Engineer: Which surface does this nanobody cover on its target, the HTH CENPB-type domain of human Tigger transposable element-derived protein 2?

Target sequence: KRKSMKSSTYEELDRVMIEWFNQQKTDGIPVSGTICAKQAKFFFDALGMEGDFNASSGWLTRFKQRHGIPKAA

Starting nanobody: EVQLVESGGGLVQPGGSLTLSCAASGFTFIPNYMAWYRQAPGKKRELVAGVFIGGDTSYMDSVKGRFTISRDNAKNSVYLQMNSLRAEDTAVYYCAAIIFSPDSKQYWGQGTLVTVSS

Co-folded model of the target and the binder:
Amino acid sequence: KRKSMKSSTYEELDRVMIEWFNQQKTDGIPVSGTICAKQAKFFFDALGMEGDFNASSGWLTRFKQRHGIPKAA
Amino acid sequence: EVQLVESGGGLVQPGGSLTLSCAASGFTFIPNYMAWYRQAPGKKRELVAGVFIGGDTSYMDSVKGRFTISRDNAKNSVYLQMNSLRAEDTAVYYCAAIIFSPDSKQYWGQGTLVTVSS
């Protein structure tokens, strides 16, 4: 099974965000949608991703859904 | 108090190899993510490779298969093995570390110059 090593943009952002989210859970720190969006922007910039970060649209919604993060927050 | 110190840069011919090292000190916790970035003259700084605390790695496409990132959590150190070097790899290479928190923080070294002569 071959895994594509695309420029990696949202796949890499997802991986970093998962690791960050799991650390918050381990530390007992609640994660709201607002905190999630802030951290996603931070990692977007840190990973050198190009373009405008639109955390309110598709990717952030899917990330929150995959990980049980409340939509309203 | 927090320091990242890079070493291993230098002048190397095309096709050659170098190993970059970065030692991190002053951290209370093991960094969740450590990475190498590079910046060539007139270009934006770009992520070259990264490694998570658990060992998972990632690479920019142009270095995949040529560069290998690794880390030693006991020493808070990260390494970049660079093989098959090309003129386009000439840049200042920066070590970085990220500590995860609700307000994650990124820390930088001062950089080490790699020059690939042509």

Analyst: It covers a largely helical face, running from the target's charged Arg15 and Glu19 to hydrophobic Val16, Trp20, Phe42 and Phe43. The binder's CDR2 loop meets the charged side, and CDR3 lies over the aromatic rings. Numbering is sequential along each chain. All structures and outcomes here are model predictions, and experiments might show something different.

Engineer: The first trial combines F29S in CDR1, F52S in CDR2 and Q106E in CDR3. What happens?

Analyst: Predicted affinity decreases, so the starting design remains the baseline. Binder Phe52 originally rests against target Arg15, Val16 and Glu19, whereas the variant cannot be placed reliably. Losing that ring may matter, but the three edits are not separated.

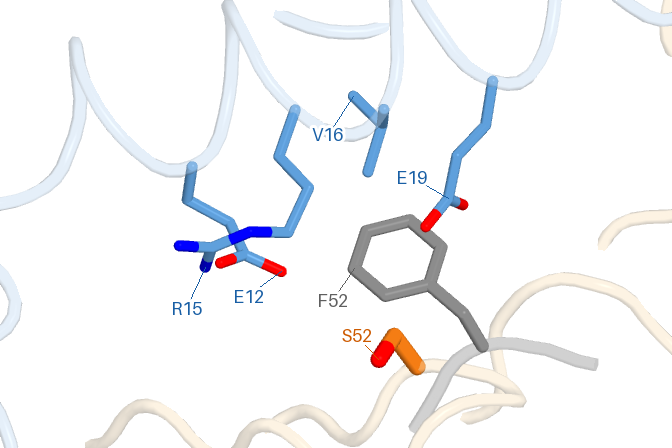
F52S beside target Arg15, Val16 and Glu19, with the old side chain gray, the new one orange and target residues blue. Each close-up shows one of several predicted models, with close polar atoms joined by dashes; some don't hold up in repeat predictions, and the text doesn't count them.

Engineer: What about D56S in CDR2?

Analyst: It ranks about level and is not kept. Serine removes a negative charge near target Glu19 and hydrogen-bonds to target Arg15. However, binder Phe52 and Thr57 lose contact with that arginine, perhaps cancelling the benefit.

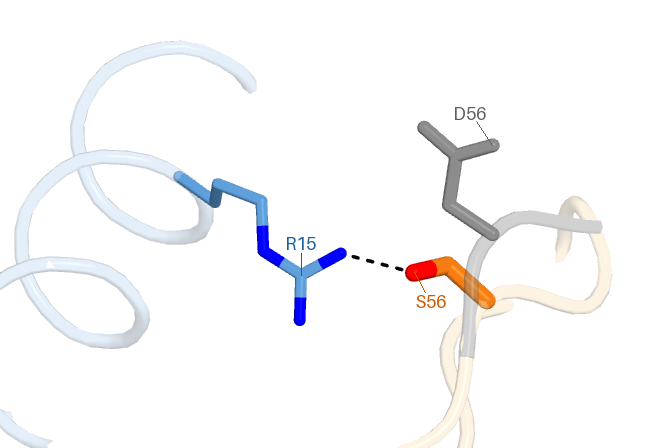
D56S with target Arg15.

Engineer: And F52L and G54D in CDR2, together with Q106L?

Analyst: That combination comes out ahead in the prediction and becomes the baseline. Binder Leu106 sits against target Phe42 and Ala46, which glutamine only grazes, plausibly a better hydrophobic match. Binder Leu52 keeps target Arg15 and Glu19 but loses Val16, and binder Asp56 gains a salt bridge to Arg15. The new Asp54 lies near target Glu19, a possible repulsion. No single edit can take the credit.

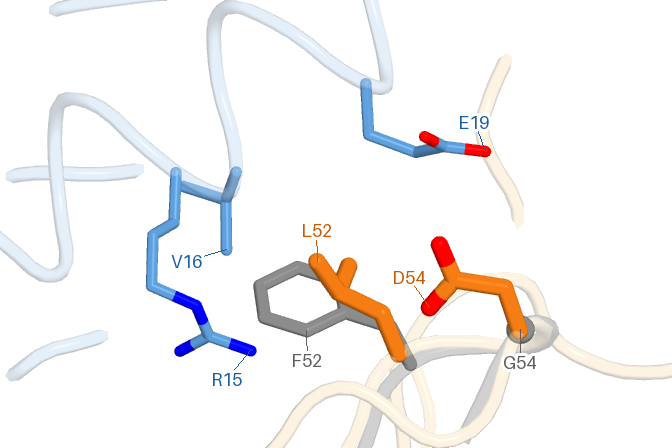
F52L and G54D near target Arg15, Val16 and Glu19.

Engineer: What if L52F restores the ring?

Analyst: Predicted affinity is essentially unchanged, and the baseline keeps Leu52. Phenylalanine regains target Val16, yet either hydrophobic side chain seems adequate. The previous gain therefore probably comes from G54D, Q106L or both.

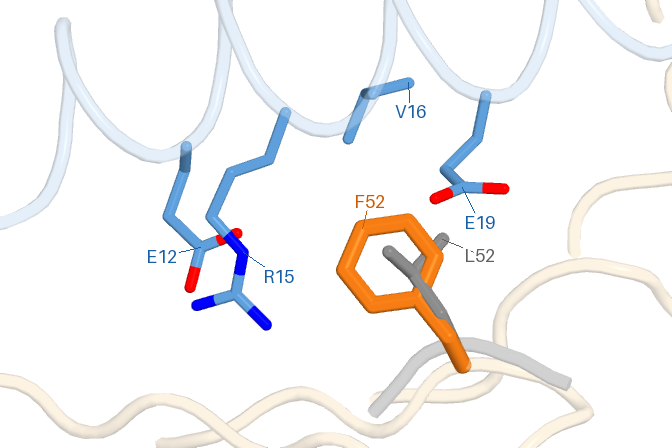
L52F with target Arg15, Val16 and Glu19.

Engineer: How does S104T in CDR3 fare?

Analyst: It is a poorer predicted binder and is dropped. Both serine and threonine hydrogen-bond to target Gln39 and touch Phe42. The nanobody repositions, though, and its Ser58 loses a hydrogen bond to target Glu12. The extra methyl group may be hard to accommodate.

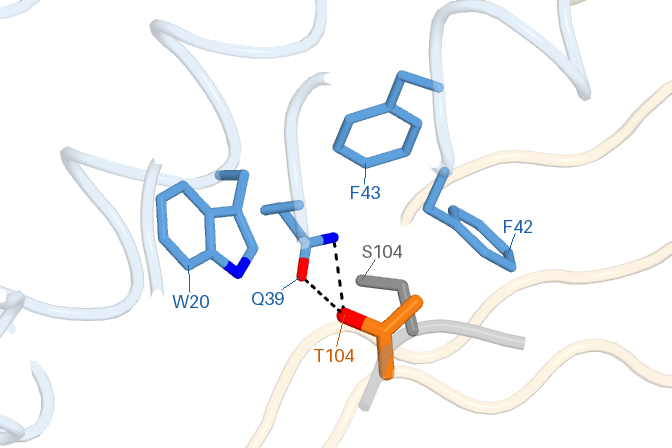
S104T among target Trp20, Gln39, Phe42 and Phe43.

Engineer: What comes of T57Y and S58W in CDR2, plus F100R in CDR3?

Analyst: The set is computed to be highly unfavorable, and the baseline stands. No dependable binding arrangement emerges. In the baseline, Ser58 hydrogen-bonds to target Glu12 and Arg15, while binder Phe100 nestles against target Glu19, Trp20 and Phe43. Added bulk in CDR2 or a charge among those rings could each be responsible.

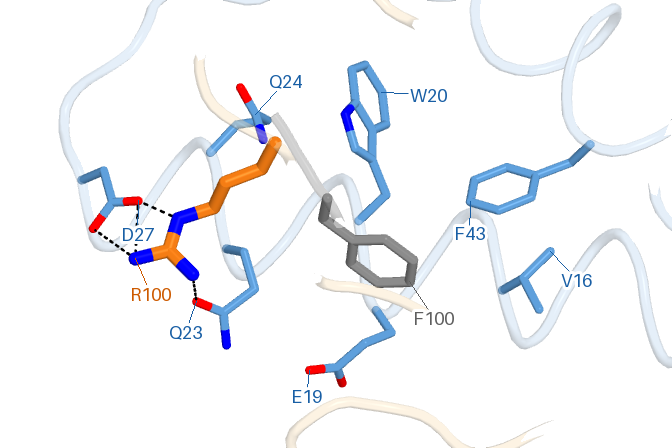
F100R with target Val16, Glu19, Trp20 and Phe43.

Engineer: What does F29S do alone?

Analyst: Predicted affinity increases, and the edit joins the baseline. Neither side chain at this CDR1 position makes lasting contact with the target, although binder Pro102 gains a backbone hydrogen bond to target Gln39. The effect may be indirect, through loop shape. This edit also belongs to the first trial, so a losing combination can contain a useful change.

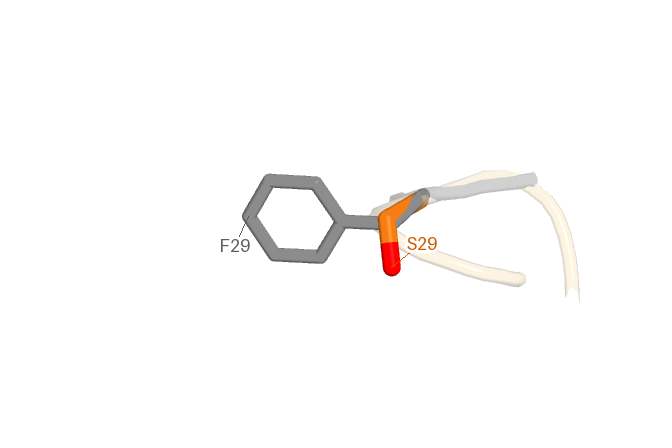
F29S, with no target residue near enough to draw.

Engineer: And I98L in CDR3?

Analyst: It ranks far lower and is discarded. Both isomers contact target Phe42 and Phe43, but with leucine the binder settles differently. Its Ser101 loses the backbone hydrogen bond to target Trp20, and its Phe100 leaves target Gln23. Side-chain branching appears to matter here, beyond hydrophobicity alone.

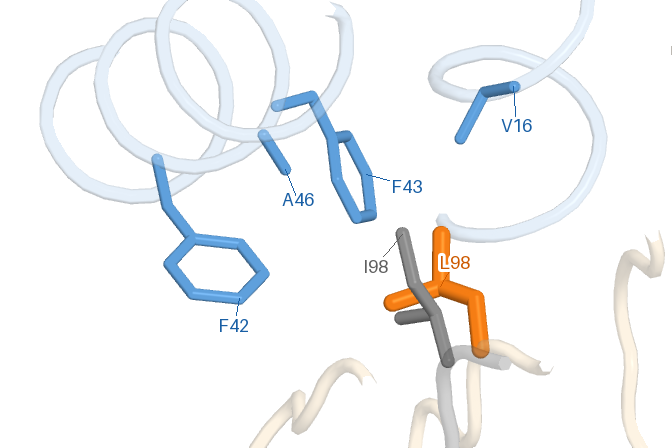
I98L beside target Val16, Phe42, Phe43 and Ala46.

Engineer: Suppose CDR3 takes F100N, D103T and S104D together?

Analyst: Predicted affinity decreases sharply, so none is carried forward. The baseline's Phe100 meets the target's aromatic patch, its Ser104 hydrogen-bonds to target Gln39, and its Asp103 only brushes that glutamine. The variant has no trustworthy placement. Losing the ring is a plausible cause, though the other edits may contribute.

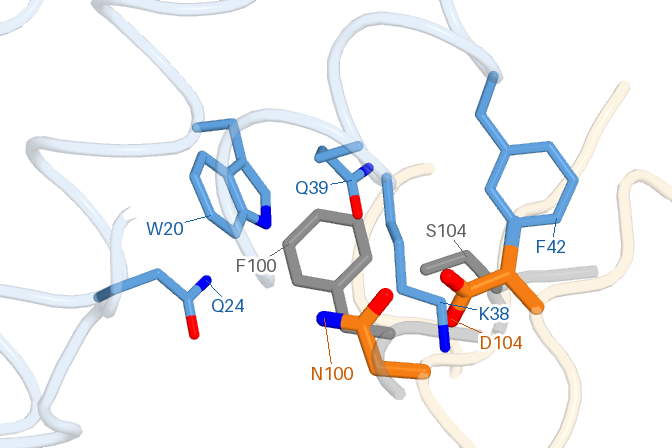
F100N and S104D near target Trp20, Gln39 and Phe42, with the old binder overlaid on the new pose.

Engineer: How about L52S in CDR2?

Analyst: It comes out behind in the prediction, and the binder retains Leu52. Serine hydrogen-bonds to target Glu19 but gives up leucine's packing against Arg15 and Glu19. Binder Asp56 also loses its salt bridge to target Arg15. The carbon stems of these charged target residues seem to favor a larger partner.

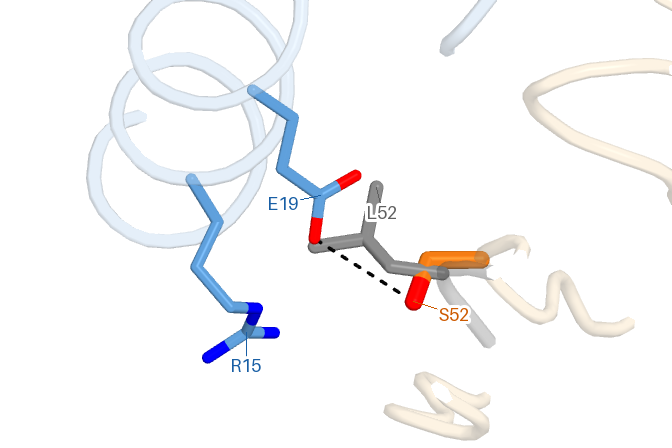
L52S with target Arg15 and Glu19.

Engineer: What follows from S101G in CDR3?

Analyst: The prediction is about even, leaving the baseline as it is. The hydrogen bond to target Trp20 uses the binder's backbone and survives with glycine, which may explain why the side chain matters little.

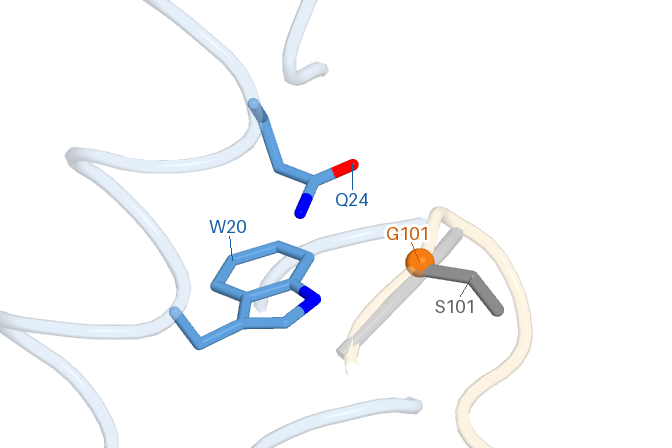
S101G near target Trp20 and Gln24.

Engineer: And F100K by itself?

Analyst: It is a much poorer predicted binder and is rejected. Phenylalanine contacts target Glu19, Trp20, Gln23 and Phe43, while the lysine variant finds no convincing fit. This trial isolates the position, suggesting that a flexible, charged chain cannot replace the ring, even with a target glutamate nearby.

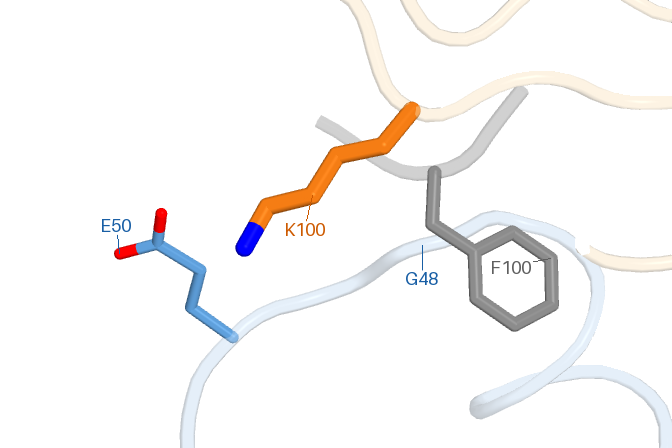
F100K with target Gly48 and Glu50, the old binder superimposed on the new pose.

Engineer: What is the result of I30P in CDR1?

Analyst: It ranks slightly higher and enters the baseline. Neither residue consistently touches the target, and binder Asp56 loses some packing with target Arg15. The contacts do not explain the gain.

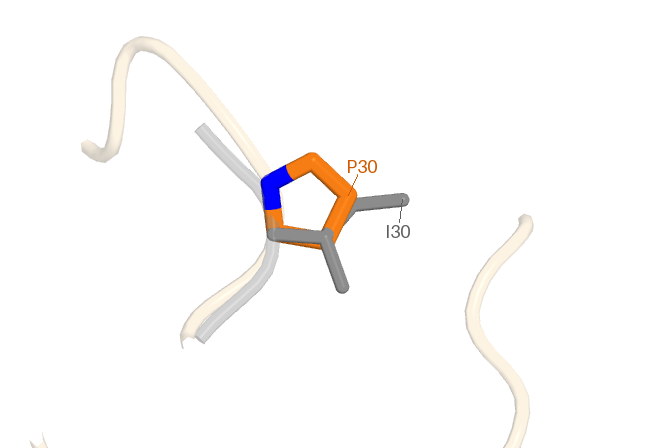
I30P, with no target residue within drawing range.

Engineer: How does K105W in CDR3 compare?

Analyst: It comes out far behind in the prediction, so the binder keeps Lys105. Tryptophan, like lysine, only skims target Phe42. Despite new contacts elsewhere, binder Asn32 and Ser101 lose hydrogen bonds to target Gln23 and Trp20, respectively, and binder Ile98 parts from Phe42. The bulky ring may disturb the loop.

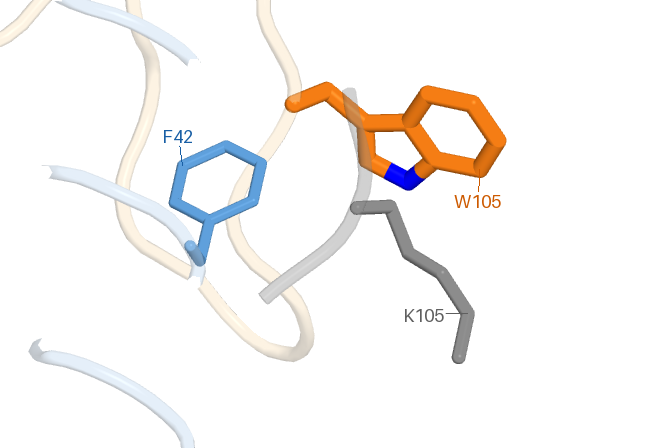
K105W beside target Phe42.

Engineer: And L52Y in CDR2?

Analyst: It is computed to be slightly favorable and is kept. Tyrosine preserves contact with target Arg15 and Glu19, reaches Val16 and hydrogen-bonds to that valine's backbone. Binder Lys64, in the framework, also gains a hydrogen bond to the backbone of target Met5. Since phenylalanine ties with leucine on an earlier baseline, the hydroxyl may supply the small advantage.

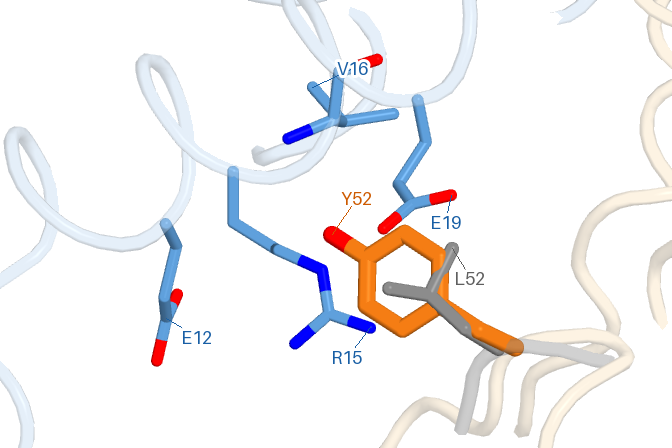
L52Y with target Arg15, Val16 and Glu19.

Engineer: Which design is best overall?

Analyst: The one carrying F29S, I30P, F52Y, G54D and Q106L. It ranks far higher than the start, with moderate confidence in its predicted interface.

Final sequence: EVQLVESGGGLVQPGGSLTLSCAASGFTSPPNYMAWYRQAPGKKRELVAGVYIDGDTSYMDSVKGRFTISRDNAKNSVYLQMNSLRAEDTAVYYCAAIIFSPDSKLYWGQGTLVTVSS

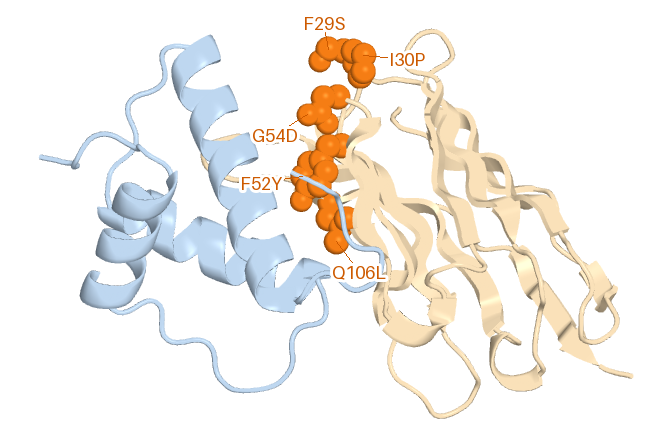
The final complex, with the target pale blue, the binder pale orange and side chains that differ from the start as orange spheres.

Engineer: So what does this target want from a binder?

Analyst: The predictions favor a closely fitted, hydrophobic CDR3: Phe100 against target Trp20 and Phe43, and Ile98 against target Phe42 and Phe43. Binder Leu106 extends that cover, though its own contribution is not isolated. Around this core, the binder's small Ser104 hydrogen-bonds to target Gln39, and its backbone at 101 to target Trp20.

In CDR2, they favor a large side chain at 52, with tyrosine narrowly ahead, alongside a salt bridge from binder Asp56 to target Arg15. Binder Ser29 and Pro30 appear to help indirectly. They disfavor lysine at binder position 100, serine at 52, tryptophan at 105, and even the conservative changes to leucine at 98 and threonine at 104.